# An antibody Fv against a bacterial 4-carboxymuconolactone decarboxylase

The surface we set out to examine lay near the N-terminus of a bacterial 4-carboxymuconolactone decarboxylase. Our antibody Fv covered the opening loop, a helical stretch rich in charged residues, and the loop beyond it.

Target: MTVKQTAGRDNLGKLAPQFAALNDDVLFGEVWARESTLSLHDRSMITIACLMTSGDFPQLKAHFKMGKDHGISKDEAVEIVTHLAFYAGWPKAWSAMALIKEVYGE

Starting design: VH: EVQLVESGGGLVKPGGSLKLSCTASGFTFKEHFMSWVRQTPEKRLEWVAFISTGGTKTYYPDTVKGRFTISRDNAENTLYLQMSSLKSEDTAIYYCARIRFGAFDYWGLGTTLTVSS VL: DIQMTQSPSSLSASLGGRVTITCKASQDIYNSLAWYQHKPGKGPRLLIHYASKLQPGIPSRFSGSGSGRDYSFSISNLEPEDVATYYCLQDLYDYSFGAGTKLELK

Folding the sequences together gives this model.
Amino acid sequence: MTVKQTAGRDNLGKLAPQFAALNDDVLFGEVWARESTLSLHDRSMITIACLMTSGDFPQLKAHFKMGKDHGISKDEAVEIVTHLAFYAGWPKAWSAMALIKEVYGE
Amino acid sequence: EVQLVESGGGLVKPGGSLKLSCTASGFTFKEHFMSWVRQTPEKRLEWVAFISTGGTKTYYPDTVKGRFTISRDNAENTLYLQMSSLKSEDTAIYYCARIRFGAFDYWGLGTTLTVSS
Amino acid sequence: DIQMTQSPSSLSASLGGRVTITCKASQDIYNSLAWYQHKPGKGPRLLIHYASKLQPGIPSRFSGSGSGRDYSFSISNLEPEDVATYYCLQDLYDYSFGAGTKLELK
């Protein structure tokens, strides 16, 4: 059972324990925890926008999964990518649509 | 400055129910993960429950899962622990604790639950 | 389940002396370890988090070290106020405490 985000420690705990702790305990444990200021849903939307724009597709896939858990519907995810295609570019939008298919299904 | 004040402890028979409360002051309660931790008569500390800032995620050890429910009222700066199907093994001092940077950085003074026939 | 083995269970030391308490985890915990002081009638007090980081307001005579599975906590220049029970806590995936060490003065 896991009571907090552990992706940092699971993947990098041996190599980079301080980086992993900052990821799990500060990013997710303090910044993401301030839900009353900005909801988990909205935090996921802006994180998806950032990751699609930078082209960080492995992290984008993880954040589509997290966004689904935070209440981003398939239609919203498609609309986010459609909107961003005109700002971040069509090749990145095509790649992001493929990730939506993997996470939400066809 | 940070203060956590537990209440609602008492004597209960096995199988009974009880709800603990914890009032918070001196910090922005709604921005912090919270927990309940208990100290058994043998002086062991045991984590009991976890709740996220918005109350959307809750976690429990297997020893209390299904019997205990953690909840919060952010408007009243209050944390709760609803306990049911109480066992003698649940006898303990129950502490309200704030979580920061992964650890329990502030604790209350505790409230005592005794479960006996 | 991560088990924490804390030793010794009790110890006695002289004023001005130094004591060391150890905790061993059943697996690597990547410095996800805290040390607490607990006095009767009070709540536990966080002394150290992330294995070695001293909390604000805690005297520098308290220290922590270790990595992997093996962690140590030391008090130098012992004072009467240090009479207490001390606990380690792992906070990697969930929470489990060591059994505690009762410190007494000779």

Nothing here was measured; all structures and binding effects were computed. HC and LC mark heavy- and light-chain residues, numbered sequentially along each chain, and unmarked residues belong to the target. Each step was compared with the parent, the best design up to then.

## Step 1: HC R100→S and LC Y30→D

We began with HC R100→S and LC Y30→D, which together were predicted to be harmful. In the parent, HC R100 in CDR-H3 formed a salt bridge with E30, and LC Y30 in CDR-L1 lay against G13 and K14. The variant could not be placed reliably, and neither mutation could be blamed alone.

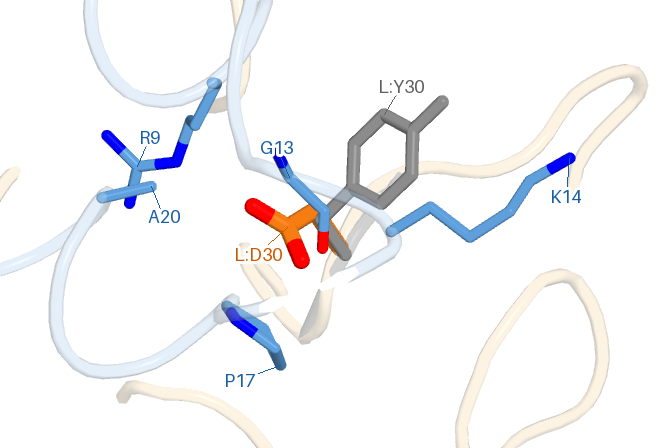
LC Y30→D, laid onto the parent's pose near R9, G13 and K14, with the old side chain gray, the new one orange and the target blue. Throughout, dashed lines are the polar contacts of just the one model drawn; a bond that most other predictions lack is treated as absent in the text.

## Step 2: HC Y59→N and LC Y30→L

Pairing HC Y59→N with LC Y30→L reduced predicted binding. HC Y59, in CDR-H2, had covered M1 and V3. Giving up both aromatic rings may have cost packing, but the variant's position was too uncertain to tell.

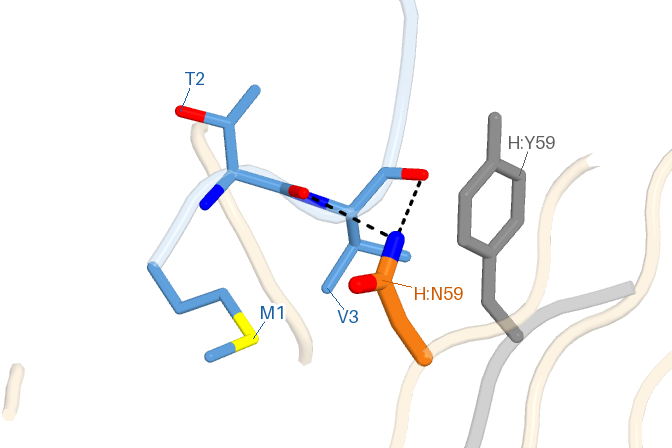
HC Y59→N beside M1, T2 and V3.

## Step 3: LC Y93→W

LC Y93→W, in CDR-L3, was predicted to be harmful. The tyrosine had paired its backbone with that of V3, rested on T6 and hydrogen-bonded to D10. No dependable pose emerged for tryptophan, which is bulkier and lacks the hydroxyl.

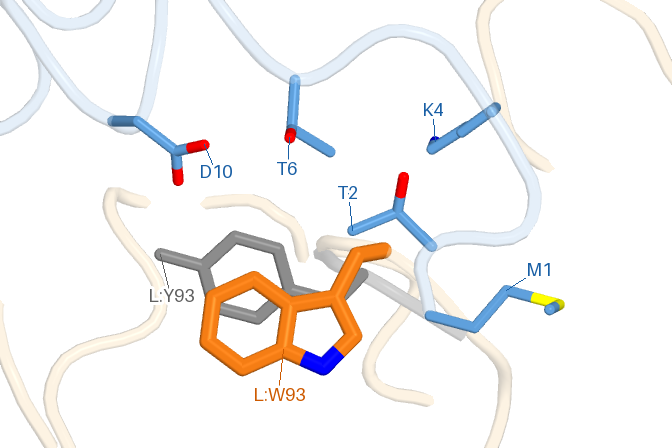
LC Y93→W with K4, T6 and D10.

## Step 4: HC R100→I

With HC R100→I, predicted binding was essentially unchanged. Isoleucine only grazed E30, so the salt bridge appeared dispensable. Without a gain, the parent stayed.

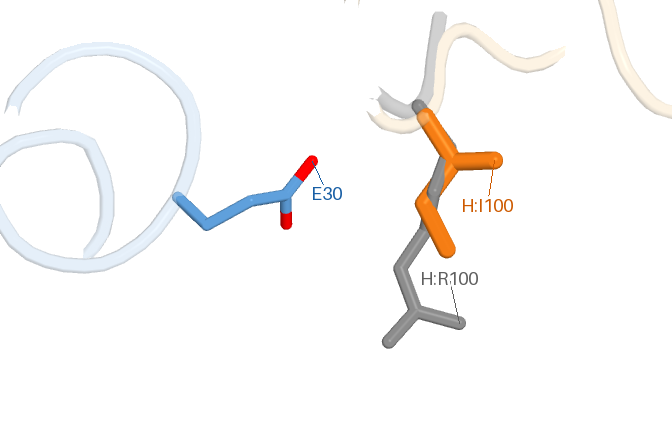
HC R100→I next to E30.

## Step 5: HC E31→N

HC E31→N, in CDR-H1, improved predicted binding. Asparagine kept the glutamate's packing against R34 and added a hydrogen bond to S36. A short, neutral amide seemed to suit this loop, and the variant became the parent.

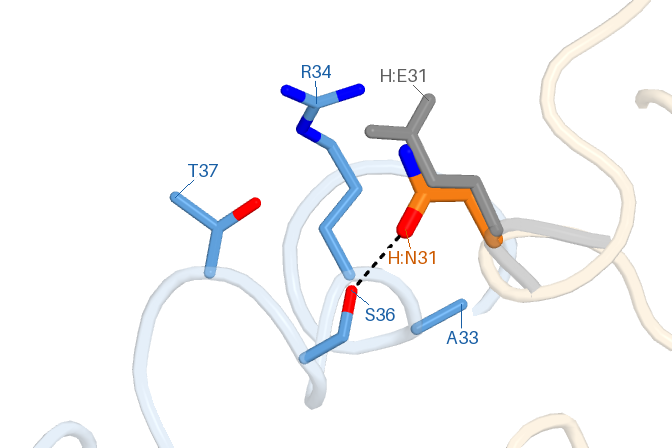
HC E31→N near R34 and S36.

## Step 6: LC Y93→F

LC Y93→F was predicted to be very harmful, and left the binding geometry unresolved. Phenylalanine removes only the hydroxyl, the likely partner of D10. Since tryptophan also lacked it, that group probably mattered.

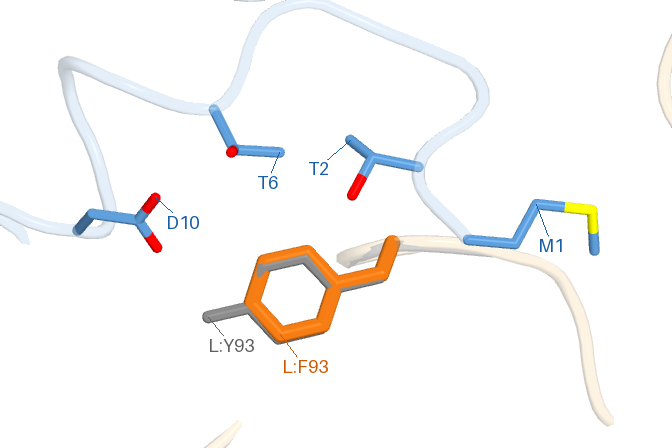
LC Y93→F, laid onto the parent's pose near T6 and D10.

## Step 7: HC F50→M

HC F50→M, in CDR-H2, was predicted to be harmless. Methionine met V3 as phenylalanine had, although HC F33 lost touch with G29. Either hydrophobic side chain apparently served, and we kept the parent.

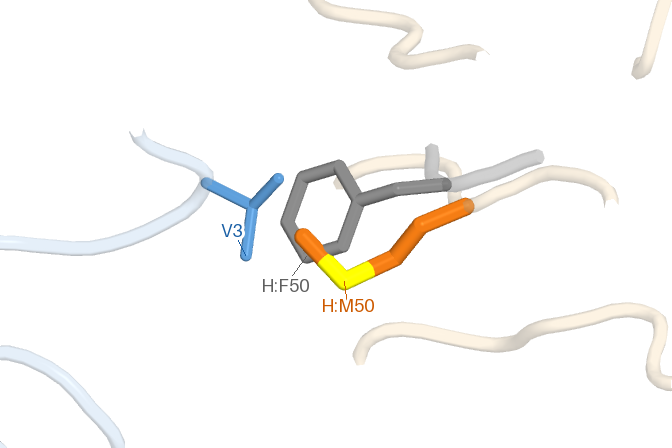
HC F50→M beside V3.

## Step 8: HC Y59→K

Predicted binding was reduced by HC Y59→K. The modelled complex was unreliable, but a flexible, charged lysine would plausibly cover the hydrophobic M1 and V3 less well than a ring.

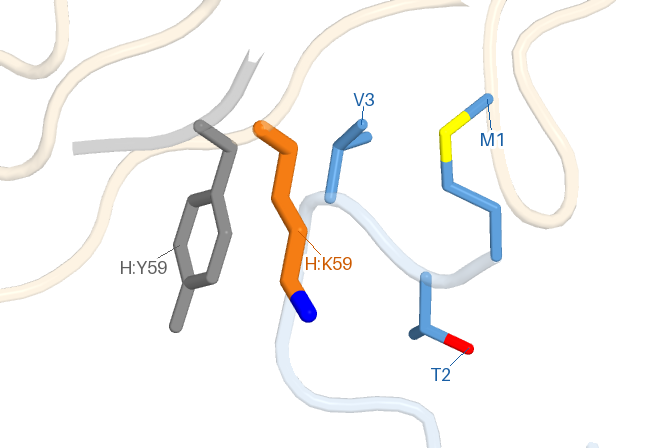
HC Y59→K with M1, T2 and V3.

## Step 9: LC N31→S

LC N31→S left predicted binding about the same. This CDR-L1 asparagine had only brushed P17, and serine made no lasting contact. Little seemed at stake, and the mutation was not kept.

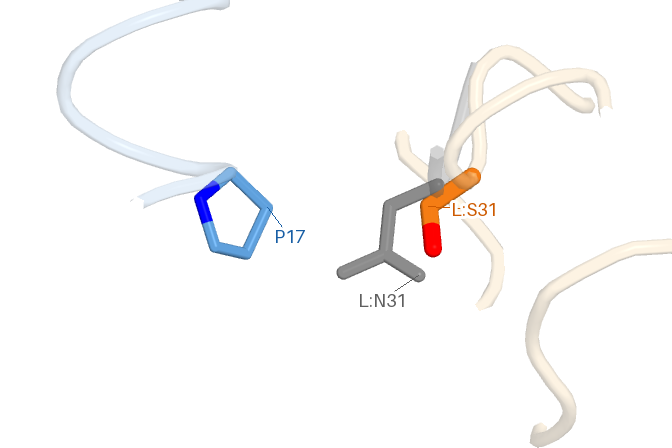
LC N31→S near P17.

## Step 10: HC R100→N

HC R100→N greatly reduced predicted binding, with no trustworthy pose. The lost bridge to E30 could hardly be the whole explanation, because isoleucine had managed without it. Perhaps the position needed the nonpolar bulk that arginine's stem and isoleucine share.

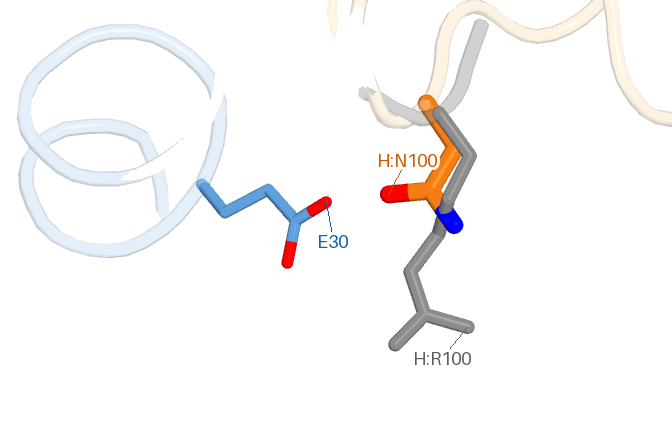
HC R100→N next to E30.

## Step 11: HC F33→H

HC F33→H, in CDR-H1, was predicted to be helpful. Phenylalanine had sat against G29 and A33 in the starting design, while the smaller, more polar histidine lay against A33 alone. The contacts did not explain the gain, but we carried the mutation forward.

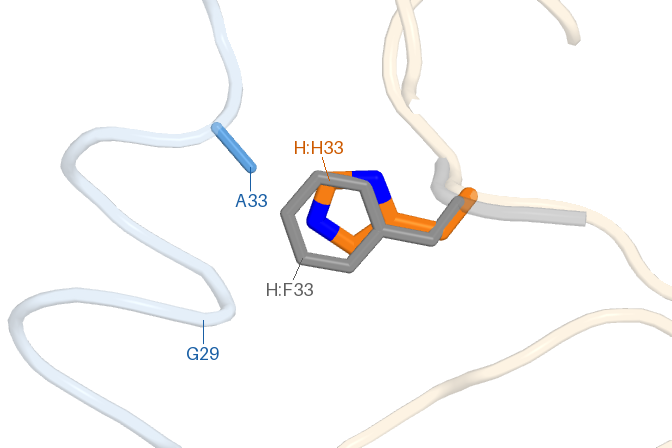
HC F33→H with G29 and A33.

## Step 12: LC Y30→H

For LC Y30→H, predicted binding was reduced. Tyrosine by then spanned R9, G13 and K14. Histidine held only R9, with an added backbone hydrogen bond, while LC Y93 picked up T2. These additions apparently did not repay the lost coverage of the helix.

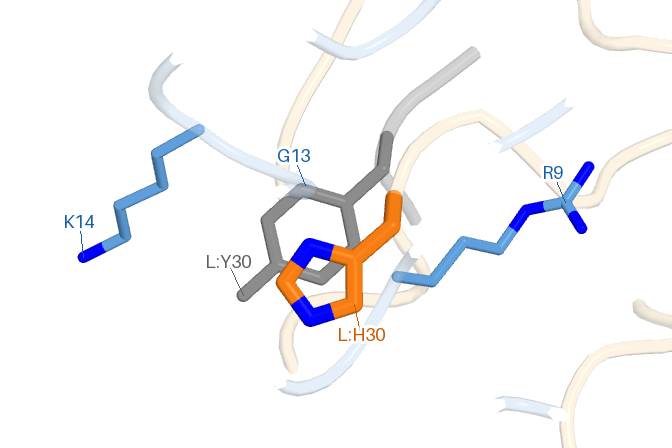
LC Y30→H beside R9, G13 and K14.

## Step 13: HC H33→V

HC H33→V was predicted to be strongly harmful. Valine scarcely reached A33, where both histidine and phenylalanine had packed. That suggested a need for a ring's reach and flat face.

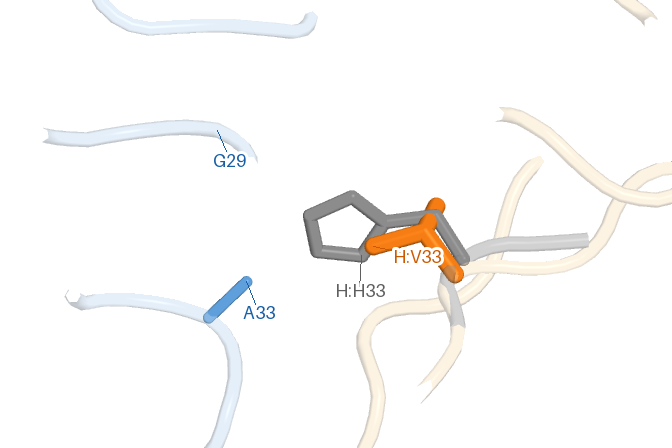
HC H33→V near G29 and A33.

## Step 14: HC G54→V and HC G102→M

Together, HC G54→V and HC G102→M greatly improved predicted binding. In CDR-H2, valine packed against E35, where glycine had made no stable contact. In CDR-H3, glycine had just skimmed K4 and D25, whereas methionine settled against both and against G29.

Filling empty space seemingly outweighed the loss of a salt bridge between LC D91 and K4. We could not divide the credit, and both mutations entered the parent.

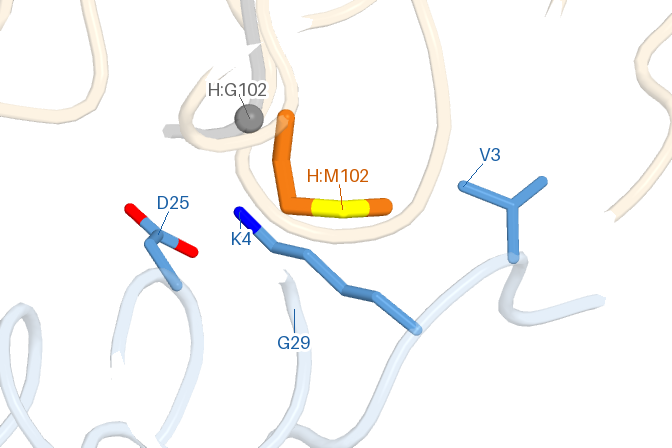
HC G102→M among V3, K4, D25 and G29.

## Step 15: LC Y30→W and LC L92→W

The combination of LC Y30→W and LC L92→W was predicted to be very harmful. LC W30 kept G13 and K14 but released R9, which LC W92 in CDR-L3 contacted as leucine had. LC D91 regained its bridge to K4, and LC Y93 reached T2. These shifts hardly accounted for so large a drop, though two bulky rings may have crowded each other.

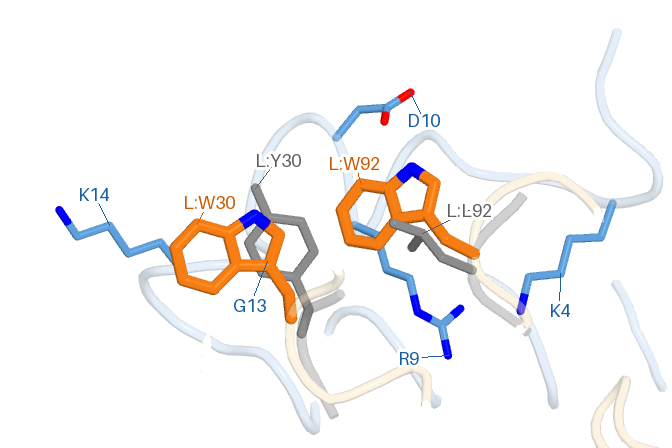
LC Y30→W and LC L92→W around R9, D10, G13 and K14.

## Step 16: HC Y59→M and LC D91→S

Predicted binding was reduced when HC Y59→M accompanied LC D91→S. Serine preserved the CDR-L3 backbone hydrogen bond to K4. Methionine, however, left M1 and only grazed V3 and K4, and the framework residue HC W47 lost both M1 and V3.

Elsewhere, HC K57 reached V3, LC L92 gained a backbone hydrogen bond to K4, and LC Y50 traded its bond to P17 for one to D25. Looser packing at the N-terminus was a plausible cause, though neither mutation was isolated.

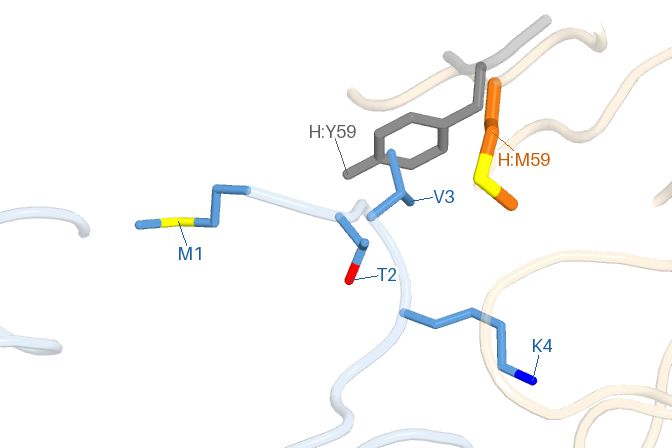
HC Y59→M beside M1, V3 and K4.

## Step 17: LC Y50→D and LC L92→R

LC Y50→D with LC L92→R was predicted to be harmful. The CDR-L2 tyrosine had hydrogen-bonded to the backbone of P17 and Q18 and packed against Q18 and A21. Aspartate instead formed a salt bridge with R9, but sat close to the like-charged D25.

LC R92 stayed against R9 and bridged to D10, which LC Y93 released. LC D91 also bridged to K4, and LC Y30 gained a backbone bond to R9. The new charge pairs apparently could not replace what the tyrosines had provided.

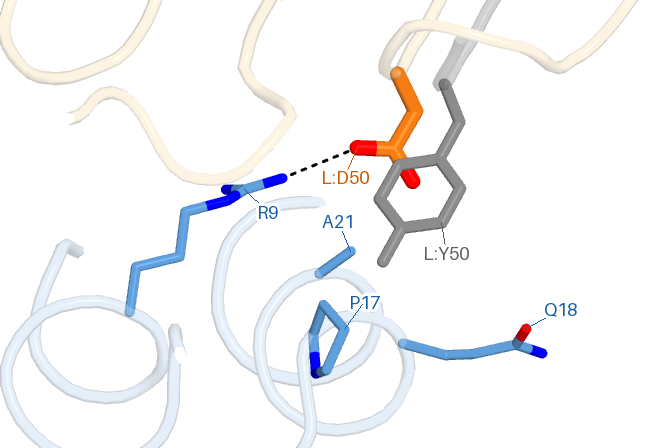
LC Y50→D with R9, P17, Q18 and A21.

## What this target wanted

The best design came from step 14 and carried HC E31→N, HC F33→H, HC G54→V and HC G102→M. Its predicted binding was greatly improved over the start, and its interface was modelled with confidence.

Final design: VH: EVQLVESGGGLVKPGGSLKLSCTASGFTFKNHHMSWVRQTPEKRLEWVAFISTVGTKTYYPDTVKGRFTISRDNAENTLYLQMSSLKSEDTAIYYCARIRFMAFDYWGLGTTLTVSS VL: DIQMTQSPSSLSASLGGRVTITCKASQDIYNSLAWYQHKPGKGPRLLIHYASKLQPGIPSRFSGSGSGRDYSFSISNLEPEDVATYYCLQDLYDYSFGAGTKLELK

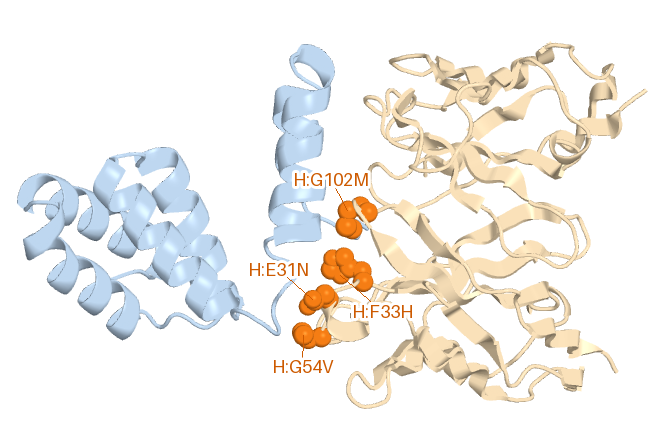
The final complex, with the target pale blue, the binder pale orange and the mutated side chains as orange spheres.

The predictions favored aromatic cover for the N-terminus, with HC W47 and HC Y59 over M1 and V3, and LC Y95 against V3. Along the helices they favored tyrosines: LC Y93 bonding to D10, LC Y30 across R9, G13 and K14, and LC Y50 at P17, Q18 and A21. HC F101 on V26 and E30, and HC T53 on A33, also carried the interface, though neither was varied.

The computed gains came from the heavy chain: asparagine at HC 31, although its bond to S36 was not a firm feature of the final model, histidine at HC 33, and the pair of hydrophobic side chains at HC 54 and HC 102.

The predictions argued against replacing those tested tyrosines, even when new salt bridges formed, and against valine at HC 33, asparagine at HC 100, or paired tryptophans near R9. Overall, they favored close packing and well-placed hydrogen bonds over added charge.